Biochemist: Polar groups on a protein surface give up water when a binder covers them, so they need new partners, while greasy groups need a snug fit. How does a nanobody manage both on the mRNA interferase MqsR from Oxalobacteraceae?

The target sequence is: MTNYITPTHDLAQMIALIKQDKYKTTKVAREGATQLGLTHDEMIAVVVDLPRVGKFYKTMESDNNPGHWMDVYHTQTQAGADVYLKLMIQNGVLIVSFKEL

The starting nanobody is: QVQLVESGGGSVQAGGSLRLSCAASGNTSGILDLGWFRQGPGKEREGVASINWSTGNTYYTDSVKGRFTISQDNAKNTIYLQMNSLKPEDTAMYFCAGRALEPGSNGYPTLKSYWGRGTQVTVSS

Computed backbone of the complex, before any changes:
Amino acid sequence: MTNYITPTHDLAQMIALIKQDKYKTTKVAREGATQLGLTHDEMIAVVVDLPRVGKFYKTMESDNNPGHWMDVYHTQTQAGADVYLKLMIQNGVLIVSFKEL
Amino acid sequence: QVQLVESGGGSVQAGGSLRLSCAASGNTSGILDLGWFRQGPGKEREGVASINWSTGNTYYTDSVKGRFTISQDNAKNTIYLQMNSLKPEDTAMYFCAGRALEPGSNGYPTLKSYWGRGTQVTVSS
């Protein structure tokens, strides 16, 4: 498996889009946030805090949509839980995965 | 199509330095990034360093931070990897790799990966 260490998407742009309410979440991401005990607003707060707390981990190509890439960050909730966070720009930001590491 | 050609590999004593080069040719206008991967004996291939072509932003795996420096020369369509303070665990085949935009099916633009043949780096104790 080949993981690129260069982000595909500009983080500052993604955060700006999220703050403009231009984003969507997948069911998988919402379920993962719920399993961590987070409300929707708390999940989004974690994502918006990526520039301060998050560490870019890898970019990965979608198995179902070749040529489309998703960026993975490792970050933390306010309570200190480690989070695997996958997102991309696709007509706004798509939050693809949000789960405990 | 993008072609990537590495050079600069070789053998060096621990603590030494090497500089790798990767020249890109062909249809280079769509390049998003170029970078270096390595594969040591019995190990999976891992990313080492990369650079975003348009912004110059650089990225490194943790084990090489402070020792390796990636740079670009846009006029020559070339990236370099300056490897200092080399350790035996840096021994690997080093591959240049890049991603470039191409027209996608289904109305979405896509990034295609391109790989060089690799250059060997061997660091002895």
């Amino acid at each position: 498996m080949t993981n690129y260490i260069t982000p595909t998407h500009d983080l500052a742009q993604m955060i700006a889009l999220i703050k403009q309410d231009k984003y969507k979440t997948t069911k998988v991401a919402r379920e993962g946030a719920t399993q961590l005990g987070l409300t929707h607003d708390e999940m989004i707060a974690v994502v918006v805090d990526l520039p301060r707390v998050g560490k870019f981990y890898k970019t990965m190509e979608s198995d179902n949509n070749p040529g489309h890439w998703m960026d993975v960050y490792h970050t933390q909730t306010q309570a200190g839980a480690d989070v695997y966070l996958k997102l991309m720009i696709q007509n706004g930001v798509l939050i693809v995965s949000f789960k405990e590491l | 199509q993008v072609q990537l050609v590495e050079s600069g590999g070789g053998s060096v004593q621990a603590g030494g330095s090497l500089r790798l080069s990767c020249a890109a040719s062909g249809n280079t206008s769509g390049i998003l990034d170029l970078g270096w991967f390595r594969q040591g004996p019995g190990k999976e291939r891992e990313g080492v360093a990369s650079i975003n072509w348009s912004t110059g932003n650089t990225y490194y795996t943790d084990s090489v931070k402070g020792r390796f420096t990636i740079s670009q020369d846009n006029a020559k369509n070339t990236i370099y990897l300056q490897m200092n303070s080399l350790k035996p665990e840096d021994t690997a085949m080093y591959f240049c790799a890049g991603r470039a935009l191409e027209p996608g099916s289904n109305g979405y633009p896509t990034l295609k990966s391109y790989w060089g043949r690799g250059t060997q780096v061997t660091v002895s104790s």

Structural biologist: Every structure and binding effect here is predicted, and none is measured. Numbering runs sequentially along each chain, with no antibody scheme. Replacements are always in the nanobody, and the residues they touch are the target's. Each mutant is compared with the baseline, the best design so far.

Biochemist: The start has no reliable pose, so no contacts can be assigned. Suppose it gets D33L in CDR1, with R99W and S113D in CDR3. What happens to binding?

Structural biologist: Predicted binding decreases, and the baseline stays. There is still no reliable pose, so contacts cannot explain the decline.

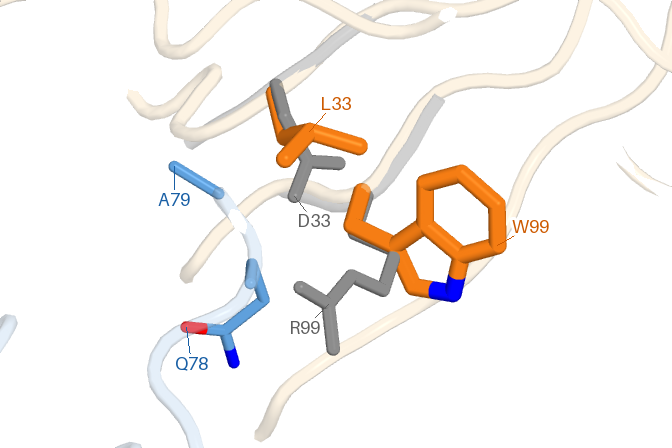
R99W and D33L near target Q78 and A79, with the old binder laid onto the new pose; old side chains are gray, new ones orange and target residues blue. Here and below, any dashes link polar atoms that lie close in one sampled model; the discussion ignores those that don't recur across predictions.

Biochemist: So if Y108N and L111V go into CDR3 instead, again with no known contacts, does binding go down?

Structural biologist: No, it is predicted to rise greatly, and both carry forward. V111 lies against target W69 and hydrogen-bonds through its backbone to G67 and W69, while N108 has no persistent partner. Valine favors an extended backbone, which may help that pairing, but losing the bulky tyrosine could matter too.

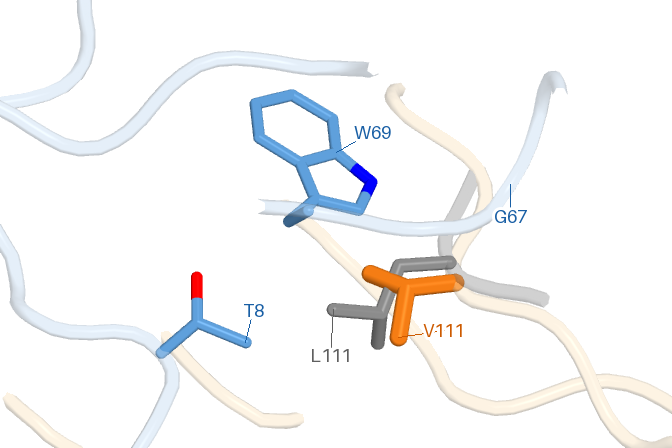
L111V with target T8, G67 and W69.

Biochemist: Binder L32 in CDR1 and A100 in CDR3 have no lasting contacts, and S113 grazes Y4 and W69. Do L32H, A100T and S113E make a weaker binder?

Structural biologist: No, a stronger one in the prediction, and it becomes the baseline. H32 rests on T8 and hydrogen-bonds to its backbone; T100 finds no partner. E113 lies against both aromatic rings and hydrogen-bonds to Y4. These gains plausibly outweigh its closeness to the like-charged target E61 and the loss of both V111's bond to W69 and binder D62's salt bridge to K55.

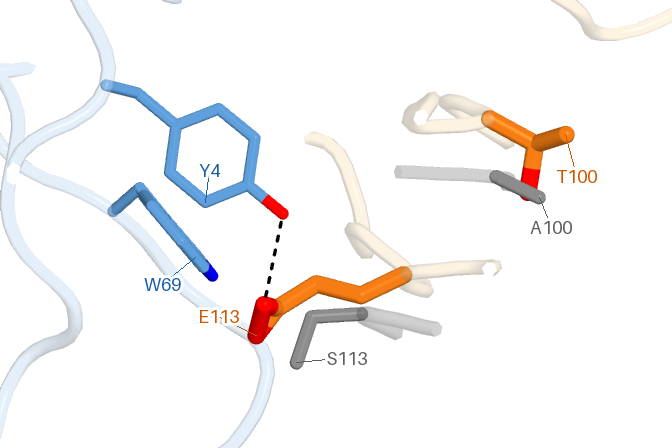
S113E and A100T with target Y4 and W69.

Biochemist: In CDR3, R99 lies against Y4 and W69 and hydrogen-bonds to T8 and the T6 backbone. G107 brushes I89, and P109 touches H9 and bonds to H68 through its backbone. Is R99M, G107S and P109I likely to gain or lose affinity?

Structural biologist: Likely to lose a great deal, as no dependable pose remains. Methionine is long but lacks arginine's hydrogen-bond donors. Replacing glycine and proline may also reshape the loop.

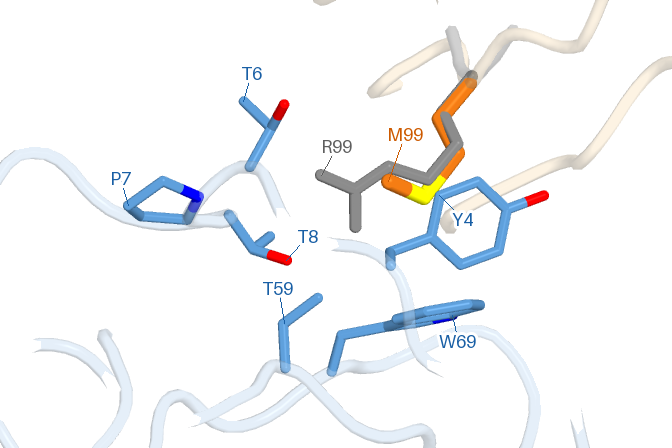
R99M laid onto the earlier pose, with target Y4, T6, P7, T8, T59 and W69.

Biochemist: Binder Y59 in CDR2 covers I5, T6 and P7, V111 pairs with G67 and touches W69, and R99 is as before. What happens with Y59S, R99Q and V111K?

Structural biologist: Predicted binding falls sharply, again without a credible pose. Glutamine can donate hydrogen bonds but is shorter than arginine and uncharged. With two other contacts altered at once, the blame can't be assigned.

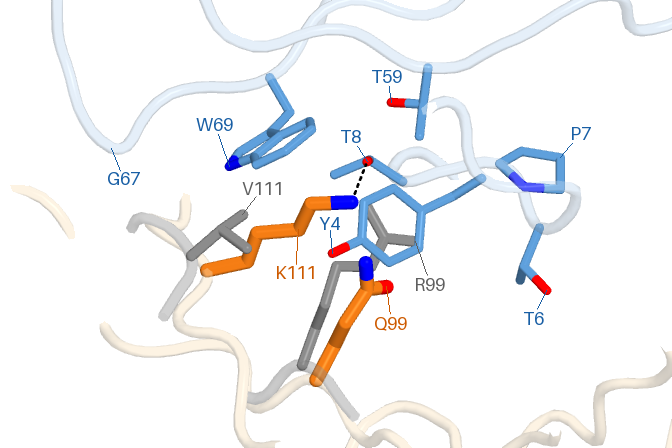
V111K and R99Q with target Y4, T6, P7, T8, T59, G67 and W69.

Biochemist: S50 in CDR2 hydrogen-bonds to T6, while R99 and P109 hold the contacts just described. With S50L, R99L and P109V, does binding go down?

Structural biologist: Yes, the modelled drop is large and the pose becomes uncertain. Neither leucine side chain can hydrogen-bond, which probably suits this threonine-rich stretch poorly.

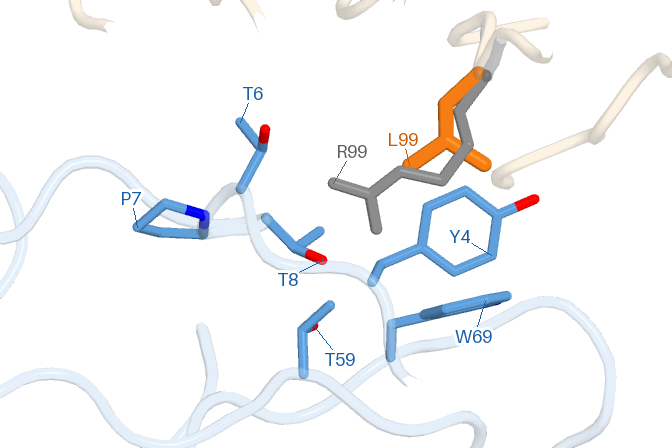
R99L laid onto the earlier pose, with target Y4, T6, P7, T8, T59 and W69.

Biochemist: T28 in CDR1 and E102 and P103 in CDR3 make no sustained contact. Do T28I, E102K and P103V weaken the binder?

Structural biologist: No, it is predicted to be stronger, so all three are kept. None of the new residues engages the target, and P109 loses its bond to H68. The contacts don't explain this gain.

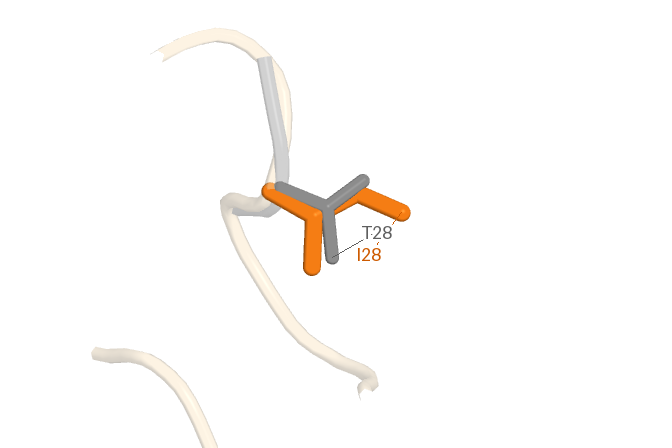
T28I, with no target residue close enough to draw.

Biochemist: H32 holds T8, binder T55 in CDR2 has no partner, and E113 touches Y4 and W69 near E61. Assess H32K, T55G and E113D.

Structural biologist: Likely to lose affinity, so the baseline stands. K32 still touches T8 but bonds to the P7 backbone instead, and G55 makes no contact. D113 keeps the aromatic contacts and the Y4 bond, and no longer sits close to E61. Any relief of repulsion seems insufficient, perhaps because lysine and glycine add flexibility.

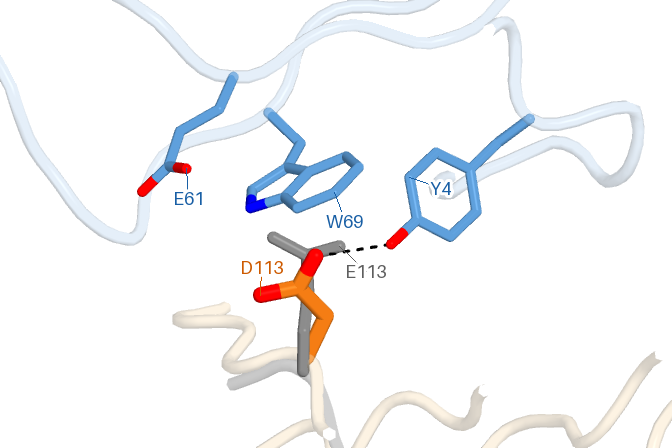
E113D with target Y4, E61 and W69.

Biochemist: D33 rests against T6, and Y59 spans I5, T6 and P7. What do D33G and Y59S do to binding?

Structural biologist: Computed binding decreases greatly. G33 loses contact and S59 only skims I5. Shrinking both side chains probably leaves this part of the target's N-terminal loop uncovered.

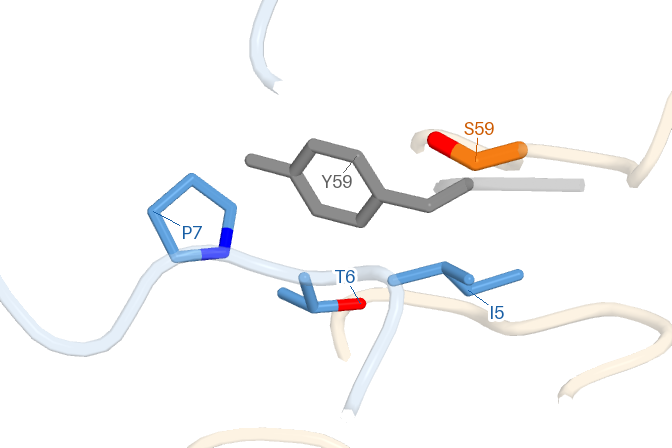
Y59S with target I5, T6 and P7.

Biochemist: R99 still meets Y4, T6, T8 and W69, N106 in CDR3 grazes N91, and P109 now touches H9 and I89. With R99W, N106Q and P109S, does binding drop?

Structural biologist: Yes, steeply in the prediction, with no trustworthy pose. Tryptophan offers a broad face but only one rigid donor. Every mutant replacing R99 fares badly, which suggests arginine matters, though it is never changed alone.

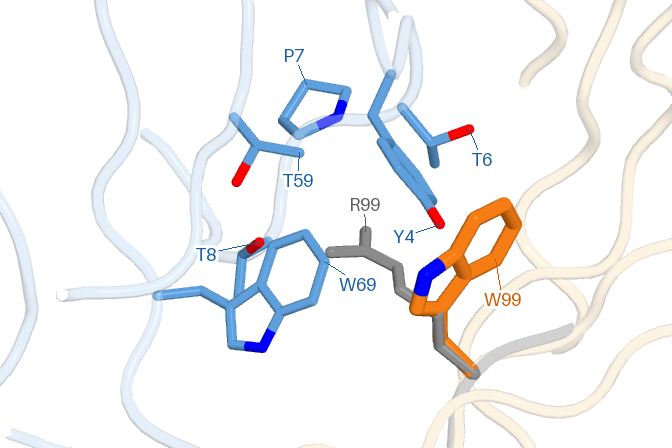
R99W laid onto the earlier pose, with target Y4, T6, P7, T8, T59 and W69.

Biochemist: H32 bonds to T8, D33 touches T6, and V111 meets G67 and W69. Do H32Q, D33L and V111Y make a weaker binder?

Structural biologist: Yes, far weaker by prediction. L33 adds contact with Y4, and Y111 adds T8 while keeping the G67 pairing. But Q32 merely brushes P7 and T8, and R99 loses its bond to the T6 backbone. The added bulk may be disturbing those hydrogen bonds.

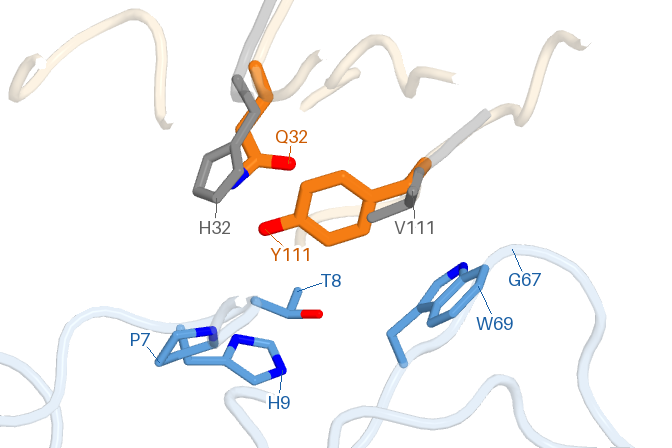
V111Y and H32Q with target P7, T8, H9, G67 and W69.

Biochemist: S50 hydrogen-bonds to T6, and T110 in CDR3 lies against G67. Is S50G with T110V likely to gain or lose affinity?

Structural biologist: Likely to gain, and this is the new baseline. G50 only grazes I5 and T6, and V110 skims G67 and H68, but binder A97 now contacts Y4. Removing the serine side chain may let the target settle closer, at the price of a hydrogen bond.

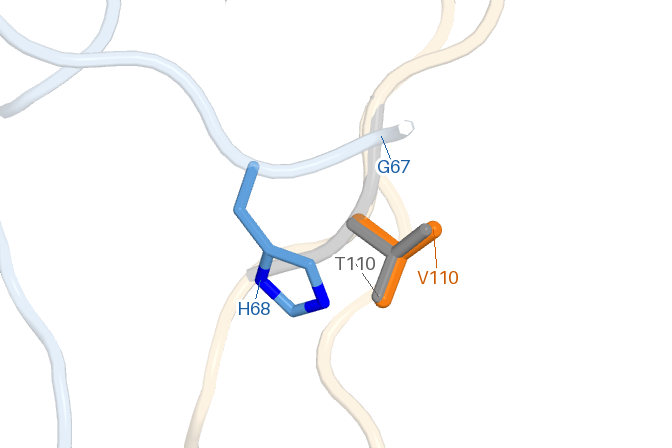
T110V with target G67 and H68.

Biochemist: G50 has that light contact, and E113 still meets Y4 and W69. What happens with G50S and E113D?

Structural biologist: Predicted binding decreases. S50 regains its T6 bond and framework W115 gains one to Y4. D113 keeps its Y4 bond but no longer reaches W69. Both aspartate mutants at 113 fall short, hinting that length helps, although the serine may contribute here.

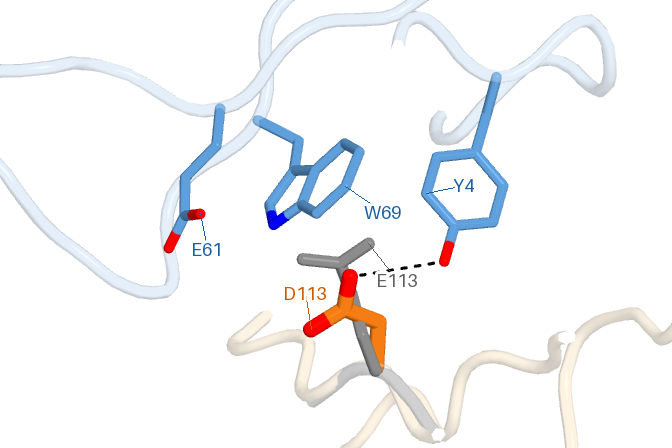
E113D with target Y4, E61 and W69.

Biochemist: Y59 covers I5 through P7, A97 at the base of CDR3 touches Y4, and E113 bonds to it. With Y59R, A97T and E113L, does binding go down?

Structural biologist: No, it is expected to hold about steady, and the baseline is unchanged. R59 touches I5, P7 and F56. L113 lies against Y4 and W69, while T97 supplies a hydrogen bond to Y4. Packing and hydrogen bonding can apparently be split between two residues, though gains and losses may be cancelling.

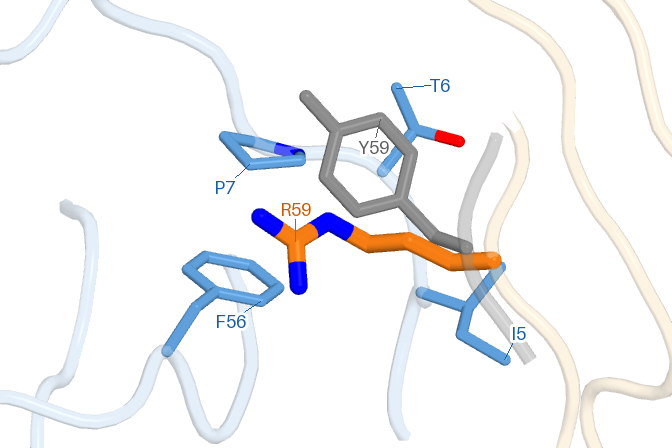
Y59R with target I5, T6, P7 and F56.

Biochemist: G50 sits lightly by I5 and T6, and V111 lies on W69, paired with G67. Do G50Y and V111Y weaken the binder?

Structural biologist: Yes, the predicted loss is large. Y50 touches Y4 and T6, and Y111 adds T8, but A97 loses Y4 and R99 loses its T6 backbone bond. That bond disappears in both Y111 mutants, so the ring plausibly crowds the arginine.

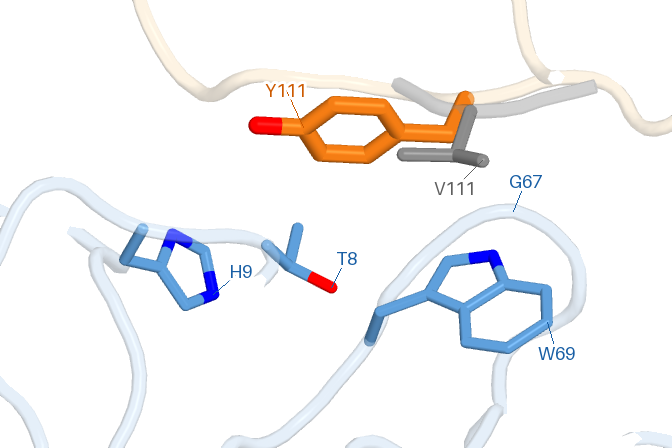
V111Y with target T8, H9, G67 and W69.

Biochemist: H32 hydrogen-bonds to the T8 backbone, and E113 to Y4 while touching both rings. Assess H32I with E113V.

Structural biologist: Likely to lose much of its affinity. I32 hardly reaches T8, and V113 keeps only W69. Both hydrogen bonds vanish, and unlike the leucine mutant, this one neither covers Y4 from 113 nor has T97 to compensate, which may explain the difference.

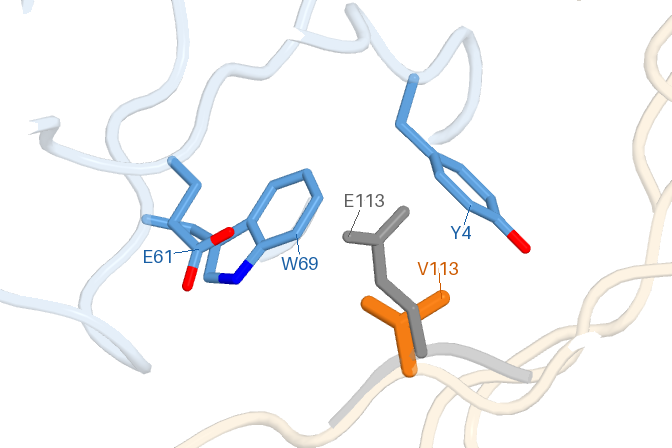
E113V with target Y4, E61 and W69.

Biochemist: Y59 lies along I5, T6 and P7, while in CDR3, L101 grazes T8 and G107 grazes I89. What happens with Y59W, L101R and G107L?

Structural biologist: Modelled binding decreases. W59 keeps the same partners, R101 gains a bond to the T8 backbone, and L107 still only skims I89. The contacts don't account for the loss; leucine might strain a turn that needs glycine.

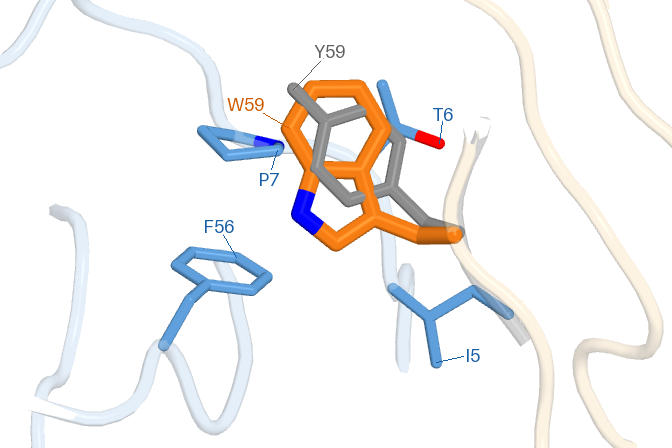
Y59W with target I5, T6, P7 and F56.

Biochemist: Which design comes out best overall?

Structural biologist: The baseline carrying T28I, L32H, S50G, A100T, E102K, P103V, Y108N, T110V, L111V and S113E. It has a confidently modelled interface and is predicted to bind far better than the start.

Its sequence is: QVQLVESGGGSVQAGGSLRLSCAASGNISGIHDLGWFRQGPGKEREGVAGINWSTGNTYYTDSVKGRFTISQDNAKNTIYLQMNSLKPEDTAMYFCAGRTLKVGSNGNPVVKEYWGRGTQVTVSS

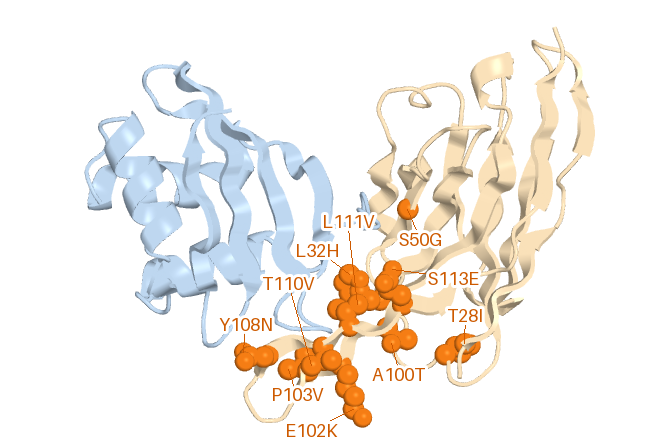
The final complex, with the target pale blue, the binder pale orange and side chains that differ from the start as orange spheres.

Biochemist: So what does this target want from a binder?

Structural biologist: The predictions favor a grip on its N-terminal stretch, T2 to T8, together with W69. Binder R99 is central, lying against Y4 and W69 while hydrogen-bonding to T8 and the backbone of T6 and P7. Position 113 seems to need enough length to cover both rings, with a hydrogen bond to Y4 from there or nearby. Histidine suits 32, a large side chain suits 59, and D33 rests on T6.

Compact residues are favored at 50 and at 111, where valine touches W69 and pairs with the G67 backbone. Around the edges, the binder's framework F37, R45 and W115 meet T2, N108 hydrogen-bonds to N91, and P109 lies on I89.

The predictions argue against replacing R99, shrinking 33 and 59 together, shortening 113, or forcing tyrosine into 50 or 111. Those lessons come from combined replacements, so each is an inference, but extra bulk repeatedly fails to pay when the hydrogen bonds to the target's backbone are lost.